Target, a heavy-metal-associated domain-containing protein from Gammaproteobacteria: MQANFEIQNMKCMGCVSAVKKAVEALDGVTAVEVDLEGGKATVSGDFDPEQVARVITEAGYPAKVAG

Starting antibody Fv: VH: QVQLQQSGAELVRPGTSVKVSCKASGYTFTDYLMEWIKQRPGQGLEWIGVINPHVGIPNYNEKFRVKATLTADKSSSTAYMQLSSLTSDDSAVYFCARDEFEYWGQGTLVTVSA VL: DIVMTQAAPSVPVTPGESVSISCRSSKSNTNRNGFGQIFWFLQRPGQSPQVLIYRATNRASGVPDRFSGSGSGTAFTLRISRVEAEDVGVYYCMQSKGFISTFGSGTRLEIK

Predicted complex (target, then binder):
Amino acid sequence: MQANFEIQNMKCMGCVSAVKKAVEALDGVTAVEVDLEGGKATVSGDFDPEQVARVITEAGYPAKVAG
Amino acid sequence: QVQLQQSGAELVRPGTSVKVSCKASGYTFTDYLMEWIKQRPGQGLEWIGVINPHVGIPNYNEKFRVKATLTADKSSSTAYMQLSSLTSDDSAVYFCARDEFEYWGQGTLVTVSA
Amino acid sequence: DIVMTQAAPSVPVTPGESVSISCRSSKSNTNRNGFGQIFWFLQRPGQSPQVLIYRATNRASGVPDRFSGSGSGTAFTLRISRVEAEDVGVYYCMQSKGFISTFGSGTRLEIK
Repeated sequence: MQANFEIQNMKCMGCVSAVKKAVEALDGVTAVEVDLEGGKATVSGDFDPEQVARVITEAGYPAKVAG
Repeated sequence: QVQLQQSGAELVRPGTSVKVSCKASGYTFTDYLMEWIKQRPGQGLEWIGVINPHVGIPNYNEKFRVKATLTADKSSSTAYMQLSSLTSDDSAVYFCARDEFEYWGQGTLVTVSA
Repeated sequence: DIVMTQAAPSVPVTPGESVSISCRSSKSNTNRNGFGQIFWFLQRPGQSPQVLIYRATNRASGVPDRFSGSGSGTAFTLRISRVEAEDVGVYYCMQSKGFISTFGSGTRLEIK
């Protein structure tokens, strides 16, 4: 599956790295694409979208599943 | 040019604490994660943890979660690692490295001796 | 926990020839090809480590094309063609999953 996420406070390449690392820790995730300027991420694999939003938020970057 | 300049060698006694610094220059400090690595004499590399200087959040190797404390000071562009309750097993060279390990500090020798 | 194993603690080589250094992970990567988060490092005597290969196959800046990474799943290889005297040192693999990085035990390259 593939899901999109809106991410706040993401202002730098280190922010992108932290977001990718938080999501990549989850089993079942196969790819993470982060759009720094757009404040968005696209995640591919087999996962719970709400869990993805939570781990990004816990990494310091408030996130929610995009509609 | 990117540079990571670490603090000098430390000779310390068991049971005390030590704080190693890693001063970053040549880039925006908060734009990259900072990694910390241990290497005992004649031994391999051991990952300690990483800190995100933008938000101040560290992540640790569980082996080091009690031993090491990672912090970052945005105003001085300096990352710190404090080692507590020192024993002879903590005698090592400690490195900082940027994010994807593309730049490394020169290492800080910590010697714990009675 | 991930364990990274480098079965050979040392590998002798004749200058000008090629060598392969092996690394095995106890657990597969999260990426589809399994080696997208594997790094290779060289530590020359008395120096800080330097990254050679990041994310499986990408050579770091300034690293000659005679260094290449390959592999998938849990088995990974660093190949060094036309070995030179300056290549002497200890080679480490490393796997990154999430925030956690795990180094292999190291393989020392010796000129014979």

The site centred on a helix running from M13 to A25, flanked by loops bearing C12 and D27 and by the neighbouring E58–Y61 segment. It mixed small nonpolar side chains, such as A18 and A22, with the charges of K21, E24 and D27. Below, H: and L: mark the antibody's heavy and light chains, target residues carry no prefix, and numbering is sequential along each chain. All complexes were modelled, so structures and binding outcomes alike were predictions, not measurements.

In the starting design, the first lead, H:D31 met C12 and G14, while H:N52, H:H54 and H:V55 gathered around Y61. H:D99 hydrogen-bonded to S17, and salt bridges joined H:E100 to K21 and L:K97 to D27. H:L33 lay against K21, and L:F99 covered A18, K21 and A22.

The first candidate, H:I57L/L:G98P, had much weaker predicted binding than the current lead. H:I57 had grazed E58–G60, and L:G98 had lain just off K21, E24 and A25. The mutant could not be placed reliably, so its contacts were unknown. Proline restricts the backbone and may have distorted CDR-L3, though the leucine could also have been responsible.

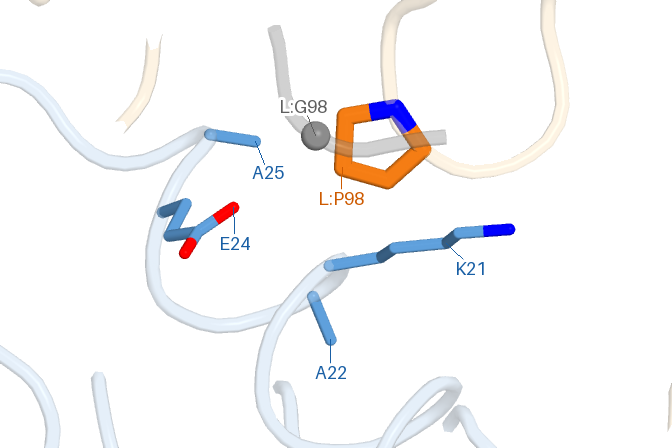
L:G98P near K21, A22, E24 and A25, with the old side chain gray, the new one orange and target residues blue, as in all close-ups. Only one of the repeated predictions is pictured each time, with dashes for its possible hydrogen bonds; the discussion ignores those that don't recur across predictions.

For H:N52Y/H:D99A/L:F99L, the predicted effect was strongly negative. The mutations replaced the hydrogen-bond partners of Y61 and S17 and shrank the side chain covering A18, K21 and A22. No dependable complex emerged to show which change mattered most.

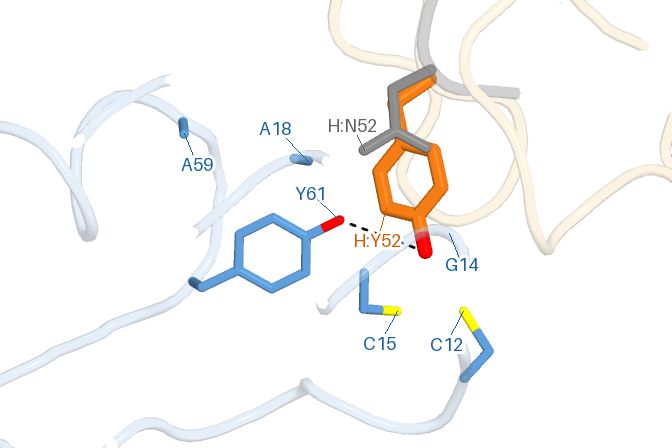
H:N52Y with C12, G14, C15, A18, A59 and Y61.

H:N52L/H:I57L/L:F99E also gave far weaker predicted binding, with an uncertain binding geometry. Leucine could not reproduce the hydrogen bond from H:N52 to Y61. Glutamate at L:99 put a charge where an aromatic ring had covered alanines, plausibly a poor exchange even with K21 nearby.

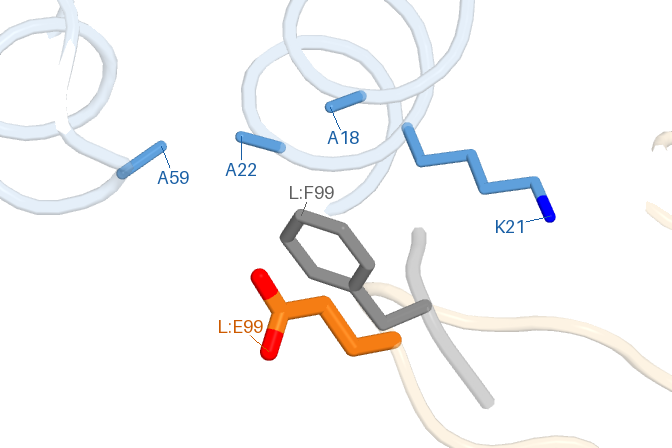
L:F99E with A18, K21, A22 and A59.

With H:N52M/H:H54N/H:I57R, predicted binding was weaker. All three CDR-H2 positions now engaged E58 or A59: methionine packed on A59, while asparagine and arginine hydrogen-bonded to the backbones of A59 and E58, respectively. The loop lost its hold on Y61, H:D31 its bond to G14, and L:F99 its contact with A18. Gains elsewhere, including a salt bridge from H:E35 to K21, apparently did not compensate.

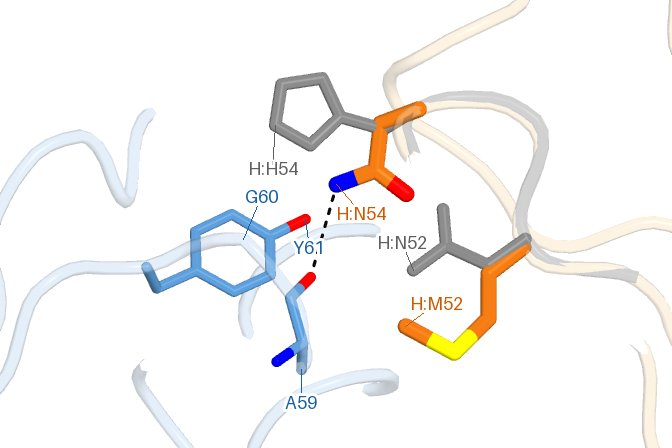
H:H54N and H:N52M near A59, G60 and Y61, with the old binder laid onto the new pose.

L:Q37K/L:S96E strengthened predicted binding. Two neutral residues that had scarcely reached the helix became salt-bridge partners, L:K37 for E24 and L:E96 for K21. H:D99 also replaced H:E100 in pairing with K21. Matching the opposite charges on this helix face was the likely benefit, although neither mutation was tried alone. The candidate became the current lead.

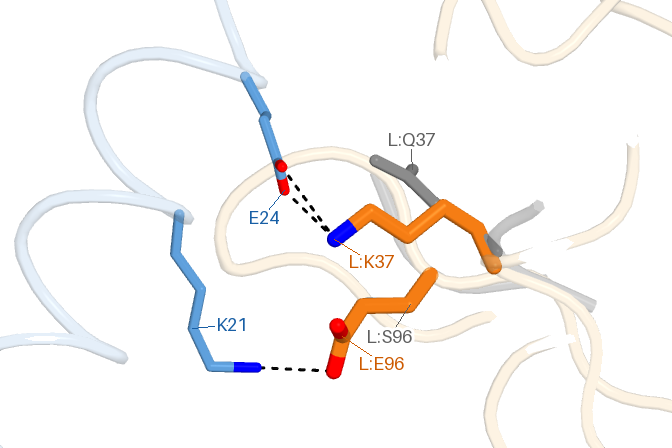
L:Q37K and L:S96E with K21 and E24.

The predicted effect of H:H54E/L:G98F was strongly negative. H:H54 had packed on C15 and hydrogen-bonded to Y61, and glutamate exchanged its ring for a flexible, charged chain. Phenylalanine added bulk where glycine had sat close to the helix. Either might have disrupted the fit, but the model settled on no trustworthy arrangement.

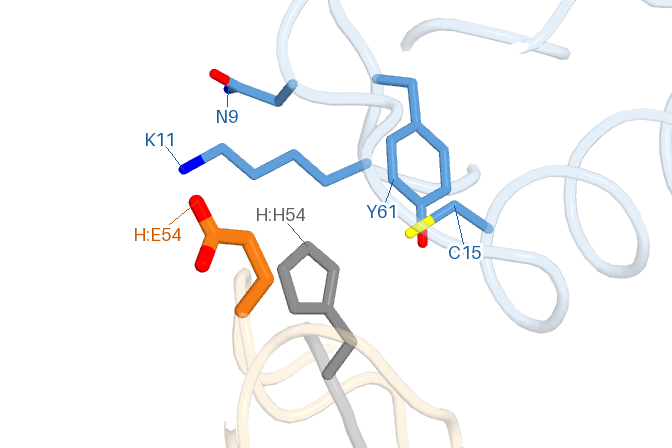
H:H54E with N9, K11, C15 and Y61.

Predicted binding for H:Y32N/H:L33F/H:D99V was weaker than for the current lead. H:F33 reached A18 as well as K21, and L:F35 gained packing on E24 and V29. However, H:N32 lost the tyrosine's light touch on G14, H:D31 lost its backbone bond there, and H:V99 kept neither the hydrogen bond to S17 nor the salt bridge to K21. The added packing seemed not to repay these polar losses.

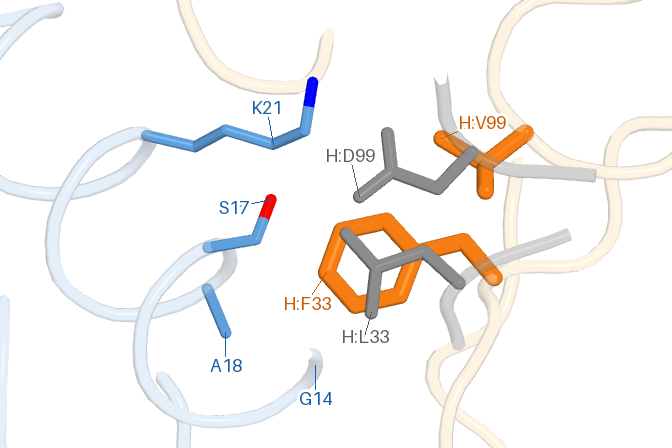
H:L33F and H:D99V with G14, S17, A18 and K21.

H:N52A/L:G98Y made predicted binding far weaker and left the complex poorly defined. Alanine removed the group that bonded to Y61, and tyrosine brought a large ring to the edge of the helix. Proline, phenylalanine and tyrosine at L:98 had now all accompanied large losses, suggesting a need for glycine's small size or backbone freedom, though each came with another mutation.

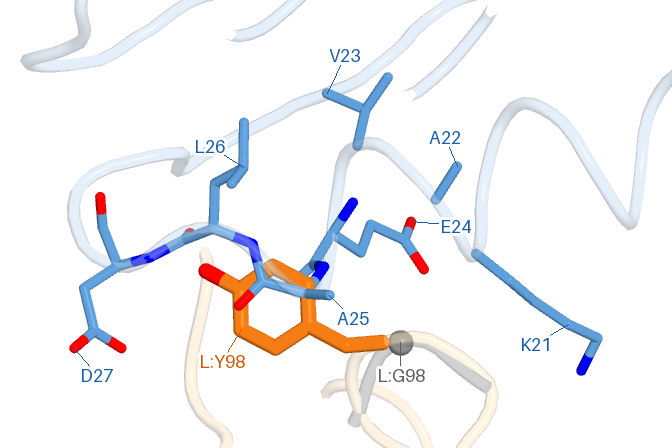
L:G98Y beside target residues K21 through D27, with the variant laid onto the earlier design's pose.

L:K27H/L:T30Y left predicted binding essentially unchanged. L:K27 had formed a salt bridge with D27 and L:T30 had brushed V29, whereas neither replacement kept a lasting contact. That CDR-L1 salt bridge therefore appeared dispensable. The current lead was retained.

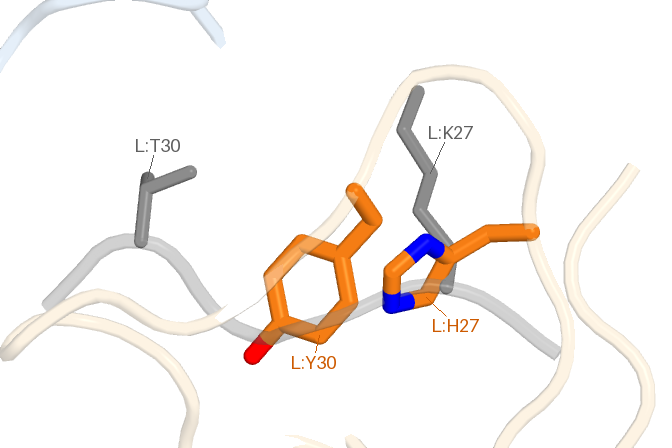
L:K27H and L:T30Y, with the old binder laid onto the new pose and no target residue close enough to be drawn.

For H:H54D/H:I57V, the predicted effect was negative. Aspartate preserved the hydrogen bond to Y61 but packed on C12 instead of C15, and valine made firmer contact with A59. These contacts did not clearly explain the decline, although the loss of a ring beside the cysteines may have contributed.

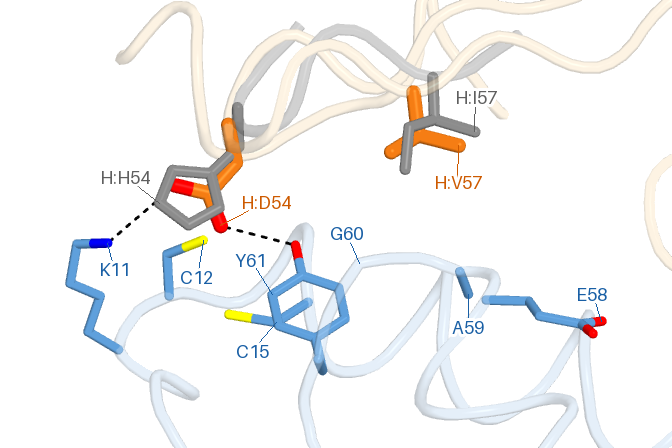
H:H54D and H:I57V with K11, C12, C15 and E58 through Y61.

With L:N29H/L:R32S, predicted binding stayed about the same, and the mutations were not kept. Position L:29 had no persistent target contact with either side chain. L:R32 had packed on T30 and shared a backbone hydrogen bond with it, while serine only skimmed it. This edge of the interface seemed to contribute little.

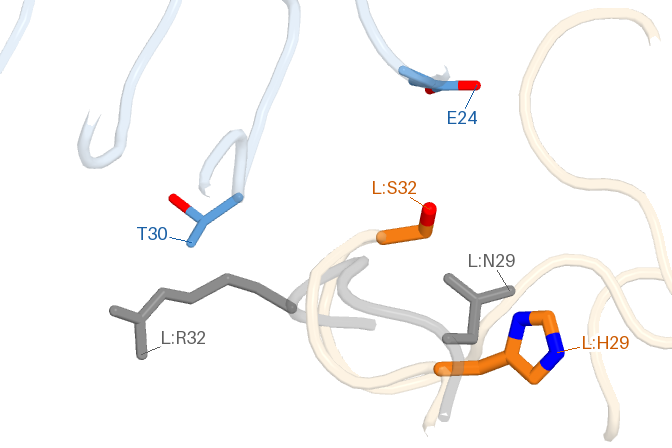
L:R32S and L:N29H near E24 and T30, with the old binder laid onto the new pose.

H:N52V/L:N31G produced stronger predicted binding. Valine gave up the hydrogen bond to Y61 and packed on A18, while L:G31 shed faint contacts with E24 and T30. Hydrogen bonds from H:H54 to Y61 and H:D99 to S17 also disappeared, but CDR-H1 engaged more fully: H:T30 packed on C12 and made a backbone bond with G14, and H:D31 bonded to the backbone of M13.

Since tyrosine, leucine, methionine and alanine at H:52 had all appeared in weaker predictions, valine's compact, branched shape may have mattered more than hydrophobicity alone. Its contribution could not be separated from that of L:N31G. Both passed into the current lead.

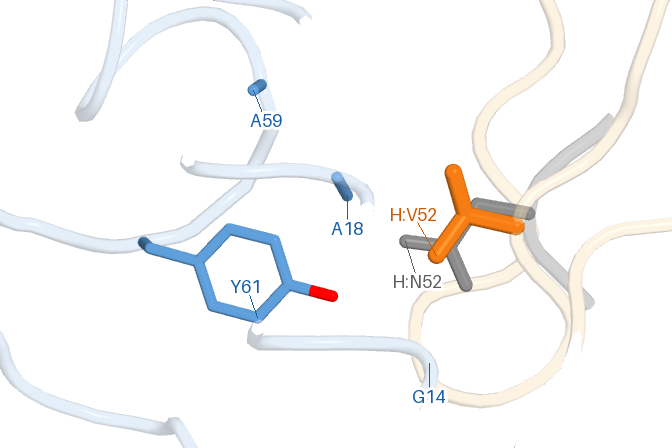
H:N52V with G14, A18, A59 and Y61.

The predicted effect of H:D31R/H:Y32M/L:F99W was negative. Tryptophan kept the phenylalanine's contacts and added A59, and methionine, like tyrosine, hardly reached G14. H:R31 retained the backbone bond to G14 and packed on C12 but let go of M13, while H:T30 lost both C12 and G14. Hydrogen bonds to Y61 and S17 returned, yet the looser grip on the start of the helix may have outweighed them.

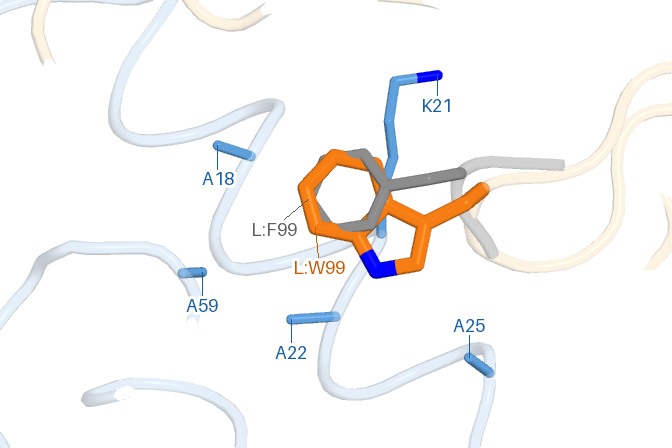
L:F99W with A18, K21, A22, A25 and A59.

Predicted binding was stronger for H:D99E/L:R32S/L:F35K. The longer acid at H:99 traded a salt bridge with K21 for packing against it and a hydrogen bond to S17, and H:H54 gained contact with N9. CDR-L1 largely withdrew: L:S32 lacked the salt bridge that arginine had by then formed with D46, and L:K35 abandoned the phenylalanine's packing on E24 and V29–V32.

L:R32S had made no apparent difference in an earlier pairing, so glutamate's reach was a plausible source of the gain, but an effect of L:F35K could not be excluded. All three were carried into the current lead.

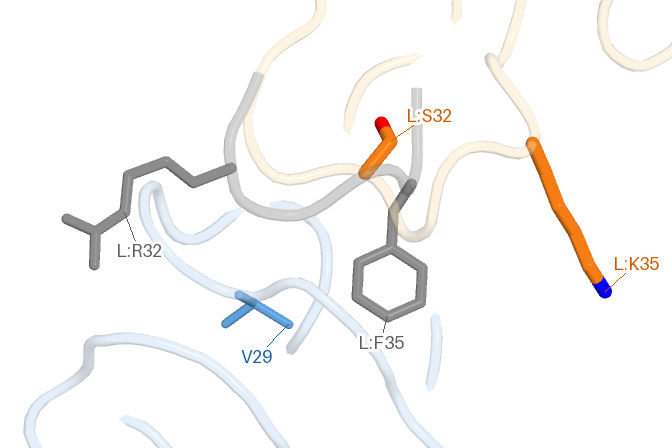
L:F35K and L:R32S near V29, with the old binder laid onto the new pose.

H:Y32F/H:H54Y had a neutral predicted effect and was not adopted. Phenylalanine remained at the fringe of G14. Tyrosine at H:54 kept the histidine's packing on K11, C12 and C15, losing only N9, which suggested that either ring could cover this loop.

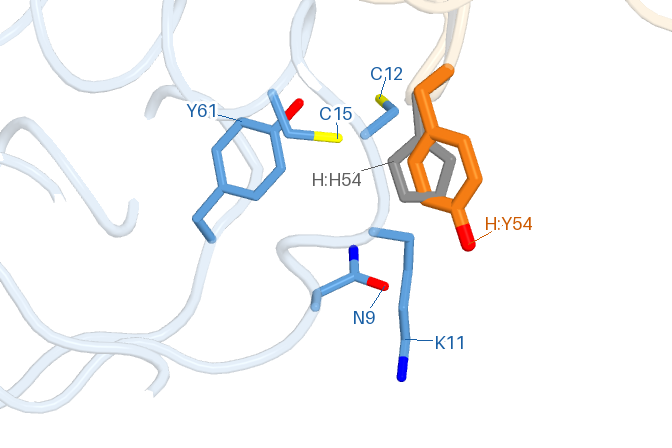
H:H54Y with N9, K11, C12, C15 and Y61.

The best design thus combined H:N52V/H:D99E with L:N31G/L:R32S/L:F35K/L:Q37K/L:S96E. Its interface was modelled with confidence, and its predicted binding was far stronger than that of the starting design.

Final sequence: VH: QVQLQQSGAELVRPGTSVKVSCKASGYTFTDYLMEWIKQRPGQGLEWIGVIVPHVGIPNYNEKFRVKATLTADKSSSTAYMQLSSLTSDDSAVYFCAREEFEYWGQGTLVTVSA VL: DIVMTQAAPSVPVTPGESVSISCRSSKSNTGSNGKGKIFWFLQRPGQSPQVLIYRATNRASGVPDRFSGSGSGTAFTLRISRVEAEDVGVYYCMQEKGFISTFGSGTRLEIK

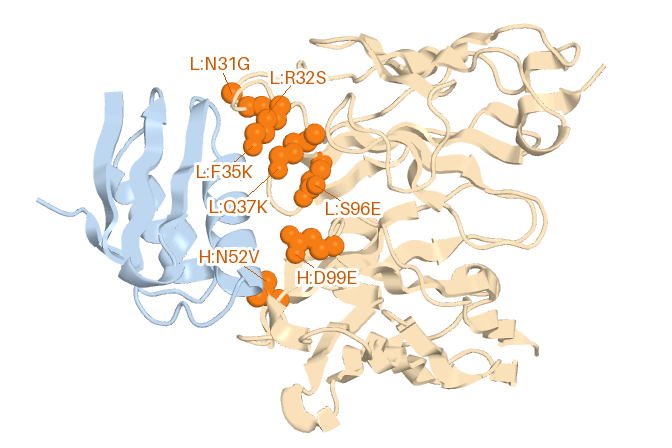
The whole final complex, with the target pale blue, the binder pale orange and side chains that differ from the start shown as orange spheres.

The predictions favored a binder that followed the helix and matched its chemistry along the way. At its start, H:T30 and H:D31 gripped C12, M13 and G14, largely through backbone hydrogen bonds, while a histidine or tyrosine ring at H:54 covered the cysteines and H:V55 rested on Y61. The middle suited closely fitted nonpolar side chains: valine at H:52 against A18, leucine at H:33 against G14 and K21, and phenylalanine at L:99 across A18, K21 and A22. The polar residues called for glutamate at H:99 for S17, glutamate at L:96 for K21, and lysines at L:37 and L:97 for E24 and D27.

With the caution that mutations were always tested in groups, the predictions argued against replacing L:G98, L:F99 or H:I57, against arginine at H:31, against acids or asparagine at H:54, and against nonpolar residues at H:99. Contacts from CDR-L1 to the V29–V32 edge appeared expendable, and extra packing alone was no assurance of stronger predicted binding.